User: The target is histidine triad nucleotide binding protein: MRNTPNPCPFCAKIEDGTAEYVPVYNAVHFVPLNPVTEGHRLFVPDWHARHPNATATSEAMGAAVRWAASHLPDDAEYNLITSNGAAATQTVEHLHVHLVPRRPGDGLLLPWGGPR

The starting antibody Fv, numbered sequentially along its heavy (HC) and light (LC) chains, is: VH: EVQLVESGGGLVQPGGSLRLSCAASGFLFDSNPMNWVRQAPGKGLEWVGEILSEMDSYTTHYAESVKGRFTISRDDSKNSLYLQMNSLKTEDTAVYYCARGVRKSVGGGYYTTPGNPWGQGTTVTVSS VL: DIVMTQTPLSLSVTPGQPASISCKSSQSLLLSNGENALNWVLQKPGQSPQRLIYEASTRSSGVPDRFSGSGSGTDFTLKISRVEAEDVGVYYCMQAYSLPTFGQGTKLEIK

Folding the sequences together gives this model.
Amino acid sequence: MRNTPNPCPFCAKIEDGTAEYVPVYNAVHFVPLNPVTEGHRLFVPDWHARHPNATATSEAMGAAVRWAASHLPDDAEYNLITSNGAAATQTVEHLHVHLVPRRPGDGLLLPWGGPR
Amino acid sequence: EVQLVESGGGLVQPGGSLRLSCAASGFLFDSNPMNWVRQAPGKGLEWVGEILSEMDSYTTHYAESVKGRFTISRDDSKNSLYLQMNSLKTEDTAVYYCARGVRKSVGGGYYTTPGNPWGQGTTVTVSS
Amino acid sequence: DIVMTQTPLSLSVTPGQPASISCKSSQSLLLSNGENALNWVLQKPGQSPQRLIYEASTRSSGVPDRFSGSGSGTDFTLKISRVEAEDVGVYYCMQAYSLPTFGQGTKLEIK
């Protein structure tokens, strides 16, 4: 029998008590290990949802939208990004939504803003 | 620096009452369910009950052996968990531990379980 | 209540040798999400309990990889690949499928 790999890093945050719930949603949030901008947060369902579905996506995205509405200024600028599959650069197989705060000149690229 | 510290144990006569406290630090107390677990002298572990977080409306559950006599409460502003024990019996003599719980969704609901950390325990002795 | 039965109740092991503890539940612990609601808890002499394994096979943070859990449904096993002196204590299985209940405990000692 093969040994299972190390636990999912997002499940680990739930298990060690460092992930915070967004009220109403079965989803938690925390700062990623390597934030790309100040205020970058991850929102994940509180179960190990390997594959996106309407329920898992709704919990994580709804949590992100509700959290942003409650904690960010009205004029805040940010992206909400979730990736499904290796072609979309998903590297952790626990569904997650990035909230990435944006500022002019921050140098972050989007799929439609490729190098020129 | 994640820590749970129980207090309030002591000697009490059968039929008496006692209130235990558990002070939490170093984790997000208000986002986690909390548990009480006890261990009678020379015996194994026995789950006493739980209280869920605000997310689940502070719902409580109790082992049958204590239901109706024990009440679990929490104060998120003080990061504190409490166990009110009434109508105490000699078989309630034990070390009482608090433990952080974990909540996860399962299809159509959720489950909770004791996790880590556990406190050092506080001793309750019920004796004439 | 779900009854948890551990075997053996006592185990004496030479350092460096493996150890194995069995836990059987009176009903299935398999949740609708495919995980088993089964934990392994260690209480070292004079210390508070600590959870070693959750969901039957996942190690808690900081638990050495010589500890492994396996099984599903009603039959579960905790293995220690090479026992060390610090591993002495009482090992409990605990179900969280319903209101949690513990096995009787398995005392592990060094020969």
């Amino acid at each position: 029998m093969r040994n299972t790999p190390n636990p999912c890093p997002f499940c680990a945050k739930i298990e060690d008590g460092t992930a915070e719930y967004v009220p109403v949603y079965n989803a938690v949030h925390f700062v990623p290990l390597n934030p790309v901008t100040e205020g970058h947060r991850l929102f994940v369902p509180d179960w190990h949802a390997r594959h996106p579905n309407a329920t898992a996506t709704s919990e994580a995205m709804g949590a992100a939208v509700r959290w942003a509405a409650s904690h960010l200024p009205d004029d805040a600028e940010y992206n909400l990004i979730t990736s499904n599959g290796a072609a979309a650069t998903q590297t952790v197989e626990h569904l997650h939504v990035h909230l990435v705060p944006r500022r002019p000149g921050d140098g972050l690229l989007l799929p439609w803003g490729g190098p020129r | 620096e994640v820590q749970l510290v129980e207090s309030g144990g002591g000697l009490v006569q059968p039929g008496g009452s006692l209130r235990l406290s558990c002070a939490a630090s170093g984790f997000l107390f208000d986002s986690n369910p909390m548990n009480w677990v006890r261990q009678a002298p020379g015996k194994g572990l026995e789950w006493v009950g739980e209280i869920l977080s605000e997310m689940d409306s502070y719902t409580t559950h109790y082992a049958e052996s204590v239901k109706g006599r024990f009440t679990i409460s929490r104060d998120d502003s003080k990061n504190s968990l409490y166990l009110q024990m009434n109508s105490l019996k000699t078989e309630d003599t034990a070390v009482y531990y608090c433990a952080r719980g974990v909540r996860k969704s399962v299809g159509g609901g959720y489950y909770t379980t004791p996790g880590n950390p556990w406190g050092q325990g506080t001793t309750v002795t019920v004796s004439s | 209540d779900i009854v948890m039965t551990q075997t053996p109740l006592s185990l004496s092991v030479t350092p460096g040798q493996p150890a194995s503890i069995s836990c059987k539940s009176s009903q299935s612990l398999l949740l609708s999400n495919g995980e088993n609601a089964l934990n392994w808890v260690l209480q070292k002499p004079g210390q508070s309990p600590q959870r070693l394994i959750y969901e039957a096979s996942t190690r808690s943070s900081g638990v050495p990889d010589r500890f492994s859990g396996s099984g599903s449904g009603t039959d579960f096993t905790l293995k220690i690949s090479r026992v060390e002196a610090e591993d002495v204590g009482v090992y409990y299985c605990m179900q969280a499928y319903s209101l949690p209940t513990f096995g009787q405990g398995t005392k592990l000692e060094i020969k």

Model: All structures and changes in binding here are predictions, not measurements.

User: What do HC R103K, LC Y54Q and LC R59I do?

Model: They are predicted to weaken binding. HC R103 hydrogen-bonds to target Y21 and N26 and forms a salt bridge with D46, a network lysine may not reproduce. LC Y54 rests against target E15, while LC R59 has no steady contact. The candidate cannot be placed confidently, so its contacts are unknown.

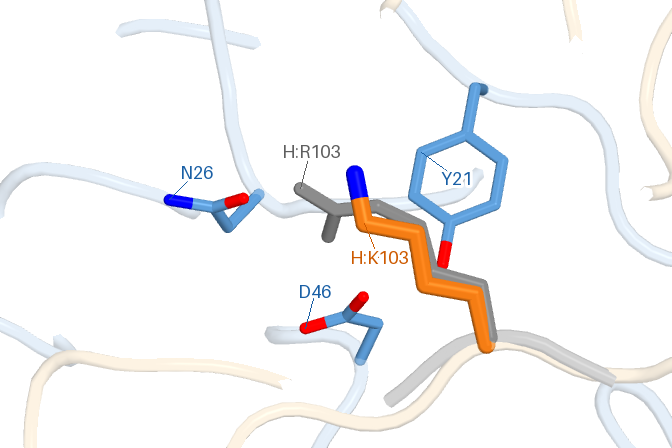
HC R103K overlaid on the earlier pose near target Y21, N26 and D46, with the old side chain gray, the new orange and target residues blue. These views use one predicted model apiece and draw its polar contacts as dashes; only those that persist from model to model count as bonds in the text.

User: What about HC S31T, V102W and R103K?

Model: This candidate is a poorer predicted binder. Originally, HC S31 hydrogen-bonds to the target Y21 backbone and HC V102 touches target E15. The new geometry is uncertain, and although R103K recurs, it is not isolated.

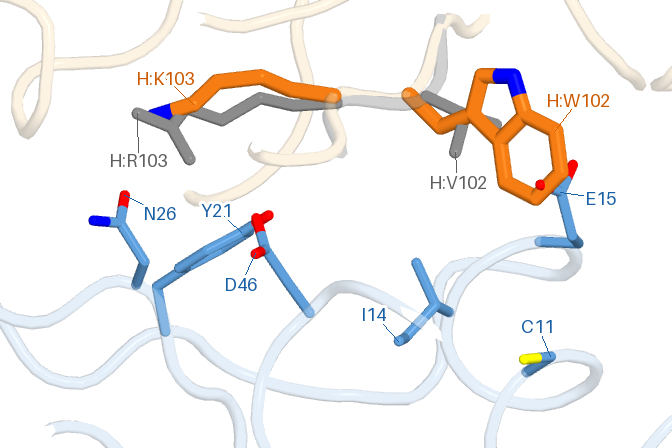
HC R103K and V102W overlaid on the earlier pose, with target E15, Y21, N26 and D46.

User: And HC T112Y alone?

Model: Predicted affinity decreases. This CDR-H3 threonine makes no consistent target contact and the candidate has no reliable pose, so contacts do not explain the loss.

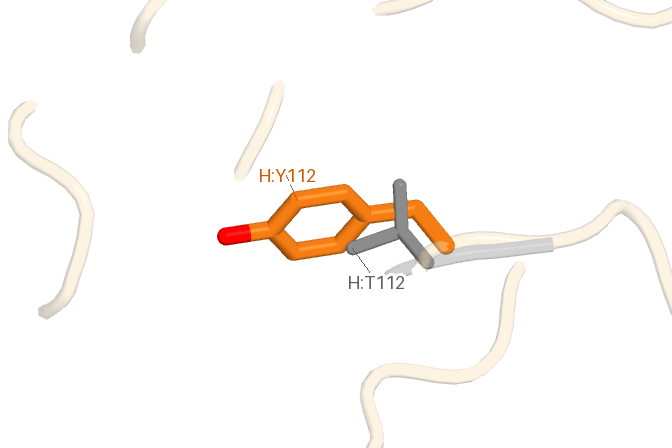
HC T112Y, with no target residue close enough to draw.

User: How do HC R100K, HC V102W and LC R59N fare?

Model: They give a predicted loss. HC R100 hydrogen-bonds to the target E15 backbone and lies against D16 and G17. Tryptophan may be too bulky beside target E15, but the binding mode is unresolved.

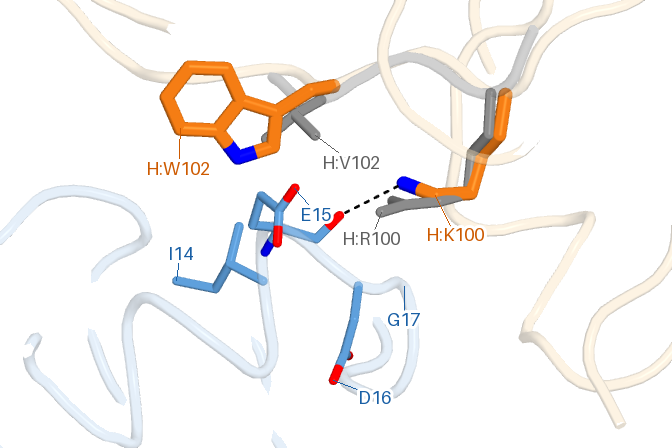
HC R100K and V102W with target I14, E15, D16 and G17.

User: What if HC R100K comes with HC S105F?

Model: Predicted affinity increases, making this the best design so far. HC K100 keeps the contacts with target E15 and D16 but loses G17. HC F105 gives up serine's side-chain hydrogen bonds to target N26 and D46, keeps the backbone bond to D46, and lies against N26, W47 and now T55. The ring plausibly covers this patch better. Both mutations carry forward.

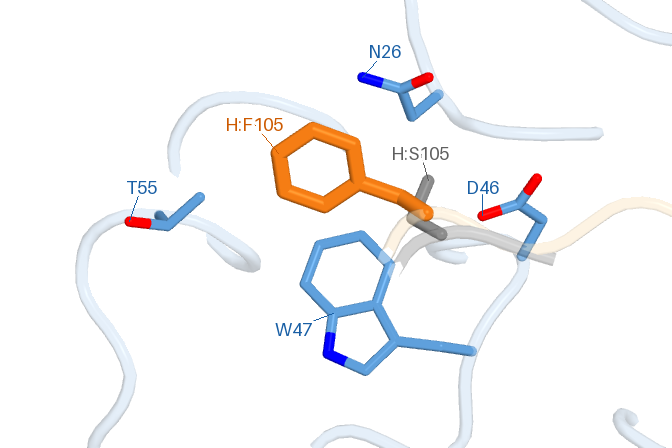
HC S105F with target N26, D46, W47 and T55.

User: What happens with HC N32G, HC N116F and LC Y54H?

Model: There is a large predicted loss. Beforehand, HC N32 hydrogen-bonds to the target G17 backbone, while HC N116 grazes target E15 and LC Y54 leans on it. Glycine removes a polar side chain, but without a dependable pose the cause stays open.

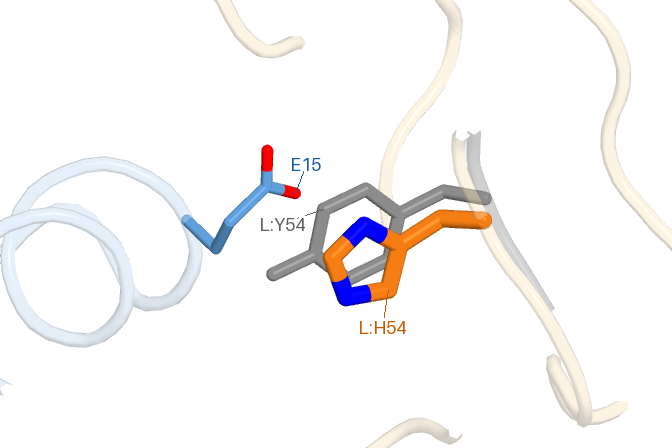
LC Y54H overlaid on the earlier pose beside target E15.

User: And HC M55F, HC V106T and LC E35Y?

Model: This candidate is a better predicted binder, and all three mutations carry forward. In CDR-H2, HC F55 keeps target Y21 and trades N26 for P23 and Y25, ring-shaped neighbours that suit phenylalanine. In CDR-L1, LC Y35 touches target H48 and hydrogen-bonds to its backbone, where glutamate had no steady contact. HC 106 remains without a regular partner. Elsewhere, HC K104 gains target W47 and HC F105 loses T55. Either new aromatic residue could contribute.

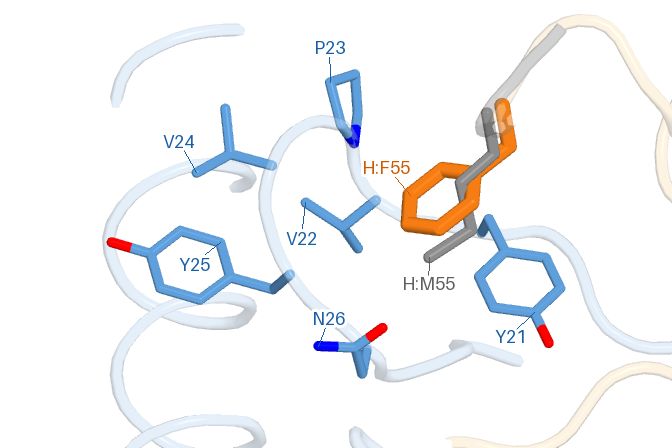
HC M55F with target Y21, P23, Y25 and N26.

User: What about HC F105P with LC Y54E?

Model: Predicted affinity decreases sharply, and the new contacts are uncertain. Proline lacks both the aromatic ring and a backbone NH, which may disrupt contacts with target W47 and D46. Glutamate may also repel target E15.

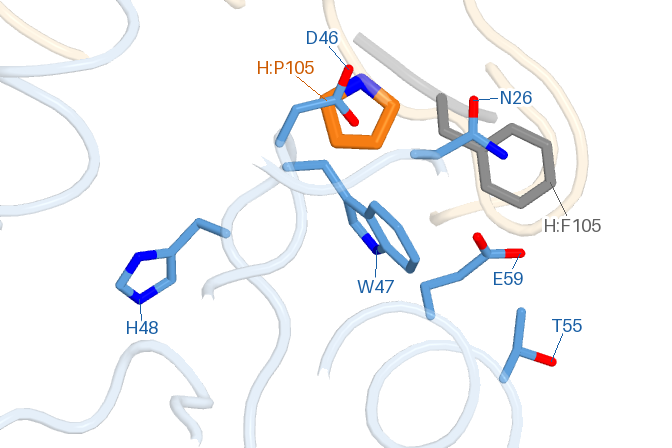
HC F105P overlaid on the earlier pose, with target N26, D46 and W47.

User: What does HC F105S do alone?

Model: It is predicted to weaken binding greatly. Serine restores its hydrogen bonds to target N26 and D46 and still touches N26 and W47, but neighbouring HC K104 loses its packing against target D46 and W47. This isolates position 105: phenylalanine appears worth more than those hydrogen bonds, perhaps partly by positioning the loop.

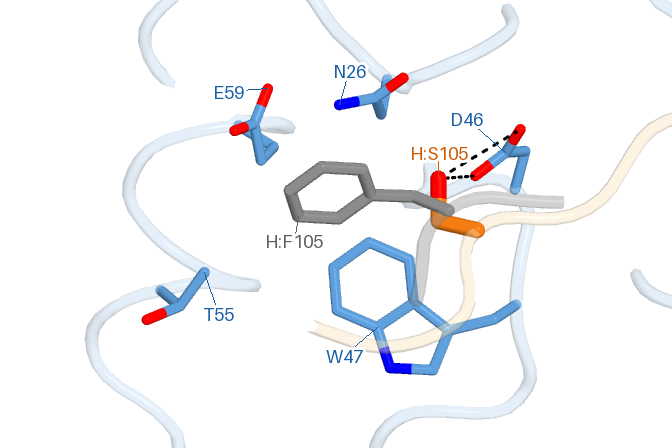
HC F105S with target N26, D46 and W47.

User: And LC Y54K?

Model: The result is a predicted loss. This framework lysine forms a salt bridge with target E15, but HC K104 loses its own bridge to E15 and its contacts with target D46 and W47. HC F55 gains target V22. The lysines may compete for one carboxylate.

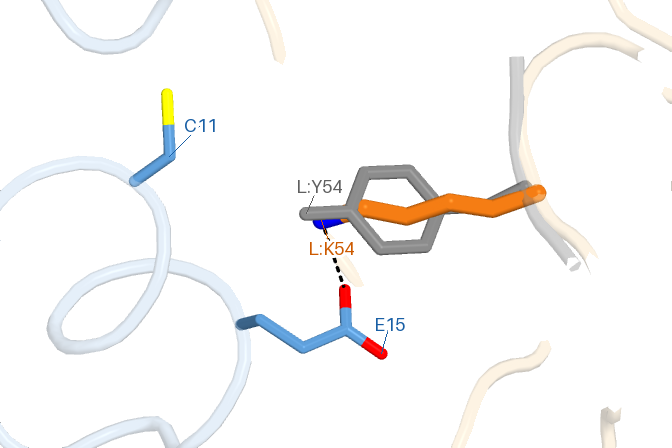
LC Y54K with target C11 and E15.

User: How about HC K100N, HC V102K and LC N33W?

Model: The candidate is a much poorer predicted binder, with no trustworthy placement. Asparagine may be too short to reach the target E15 backbone, lysine replaces valine's compact contact with E15, and tryptophan adds bulk where LC N33 only brushed target W47. Their effects cannot be separated.

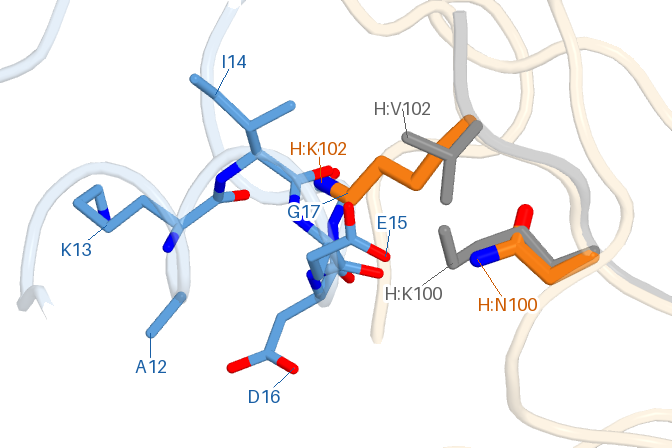
HC V102K and K100N overlaid on the earlier pose, with target E15, D16 and G17.

User: What follows from HC F27K, F55Y and F105W?

Model: A large predicted loss follows. HC F27 only skims target D16 and G17, whereas HC F55 and F105 sit against the target's Y21 and W47 patches. Larger, more polar rings might fit poorly, though the new arrangement is unclear.

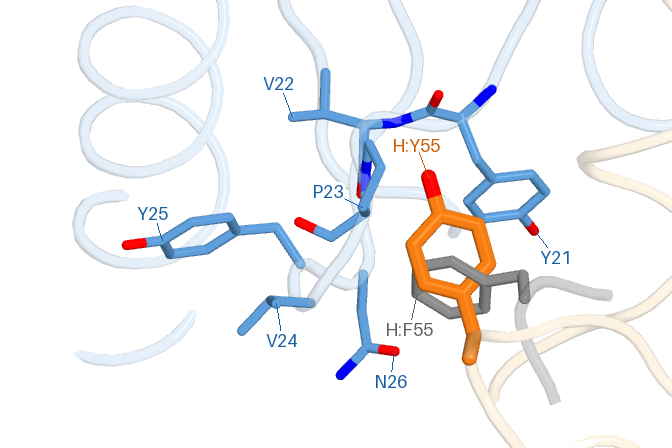
HC F55Y with target Y21, P23 and Y25.

User: And HC K100N, HC F105L and LC Y54D?

Model: These are predicted to weaken binding substantially. No pose is convincing, but possible costs include losing lysine's hydrogen bond to target E15, removing the ring beside target W47, and placing a negative charge near E15.

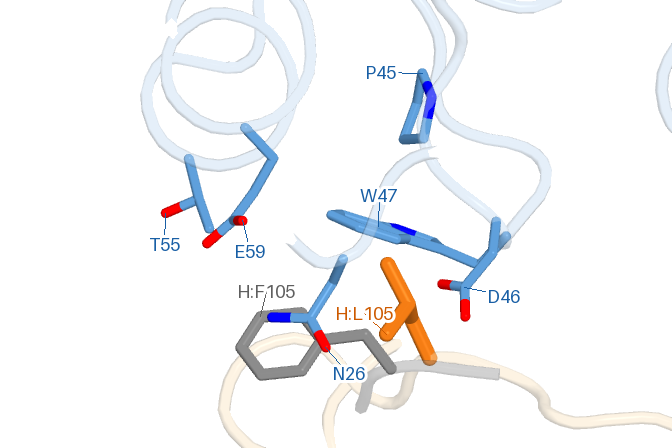
HC F105L overlaid on the earlier pose, with target N26, D46 and W47.

User: What does HC S31Q do?

Model: It brings a predicted gain and carries forward. In the best design so far, this CDR-H1 serine only grazes target A19, E20 and Y21. Glutamine lies against E20 and hydrogen-bonds to the Y21 backbone, probably thanks to its longer reach. HC N32 also settles against target G17.

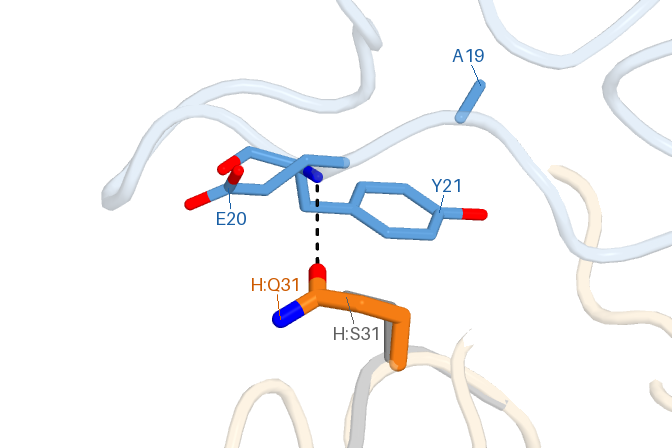
HC S31Q with target A19, E20 and Y21.

User: What about HC K100R, HC F105Y and LC N33M?

Model: Predicted affinity decreases greatly. The mutated positions keep their contacts, including LC 33 with target W47, and arginine regains target G17. However, HC K104 loses target W47, and LC Y35 no longer rests against target H48. These indirect changes may matter, but no single mutation can be blamed.

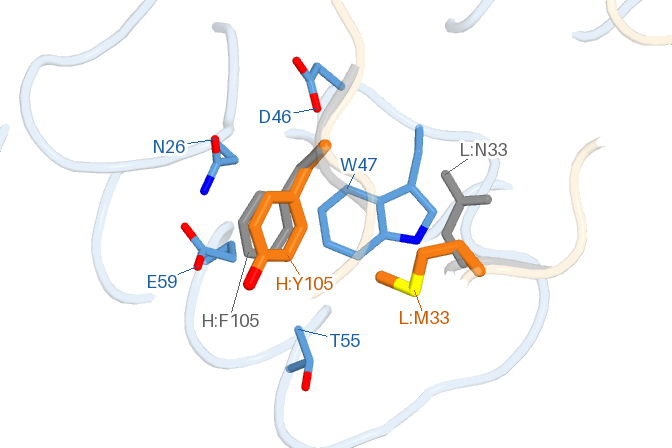
HC F105Y and LC N33M with target N26, D46 and W47.

User: And HC V102I with F105L?

Model: This is a far poorer predicted binder, whose interface cannot be modelled reliably. Isoleucine adds bulk beside target E15, and leucine lacks a flat face for target N26 and W47. Either could be responsible.

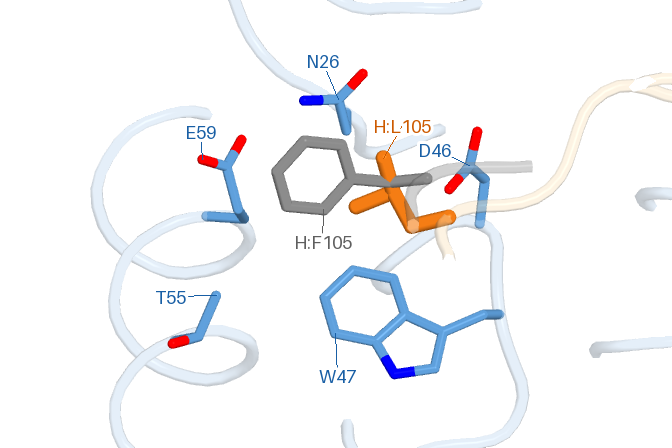
HC F105L with target N26, D46 and W47.

User: Which design is best overall?

Model: The design with HC S31Q, M55F, R100K, S105F and V106T plus LC E35Y, a far better predicted binder than the start, with a confidently modelled interface: VH: EVQLVESGGGLVQPGGSLRLSCAASGFLFDQNPMNWVRQAPGKGLEWVGEILSEFDSYTTHYAESVKGRFTISRDDSKNSLYLQMNSLKTEDTAVYYCAKGVRKFTGGGYYTTPGNPWGQGTTVTVSS VL: DIVMTQTPLSLSVTPGQPASISCKSSQSLLLSNGYNALNWVLQKPGQSPQRLIYEASTRSSGVPDRFSGSGSGTDFTLKISRVEAEDVGVYYCMQAYSLPTFGQGTKLEIK

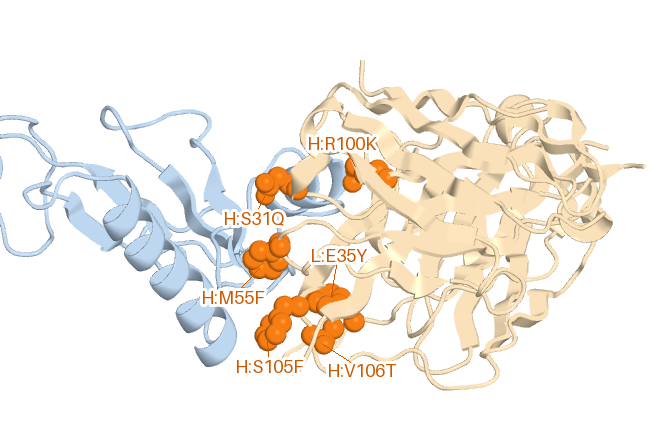
The final complex, with the target pale blue, the binder pale orange and mutated side chains as orange spheres.

User: What does this target want from a binder?

Model: The predictions favor phenylalanine at HC 105 against target N26 and W47, and glutamine at HC 31 reaching the target Y21 backbone. Single mutations support both. Aromatic residues at HC 55, against target Y21, P23 and Y25, and at LC 35, against target H48, are favored only as part of a group.

Around target E15, the favored design keeps salt bridges from HC K104 and LC R51, a hydrogen bond from HC K100, and packing from compact HC V102 and aromatic LC Y54. HC R103 pairs with target D46.

The predictions argue against serine at HC 105, lysine at LC 54 and tyrosine at HC 112. Every other replacement of HC F105 or LC Y54, and every change to HC V102 or R103, also accompanies a predicted loss, though only in combinations. A new hydrogen bond or salt bridge looks unhelpful here when neighbouring contacts are lost with it.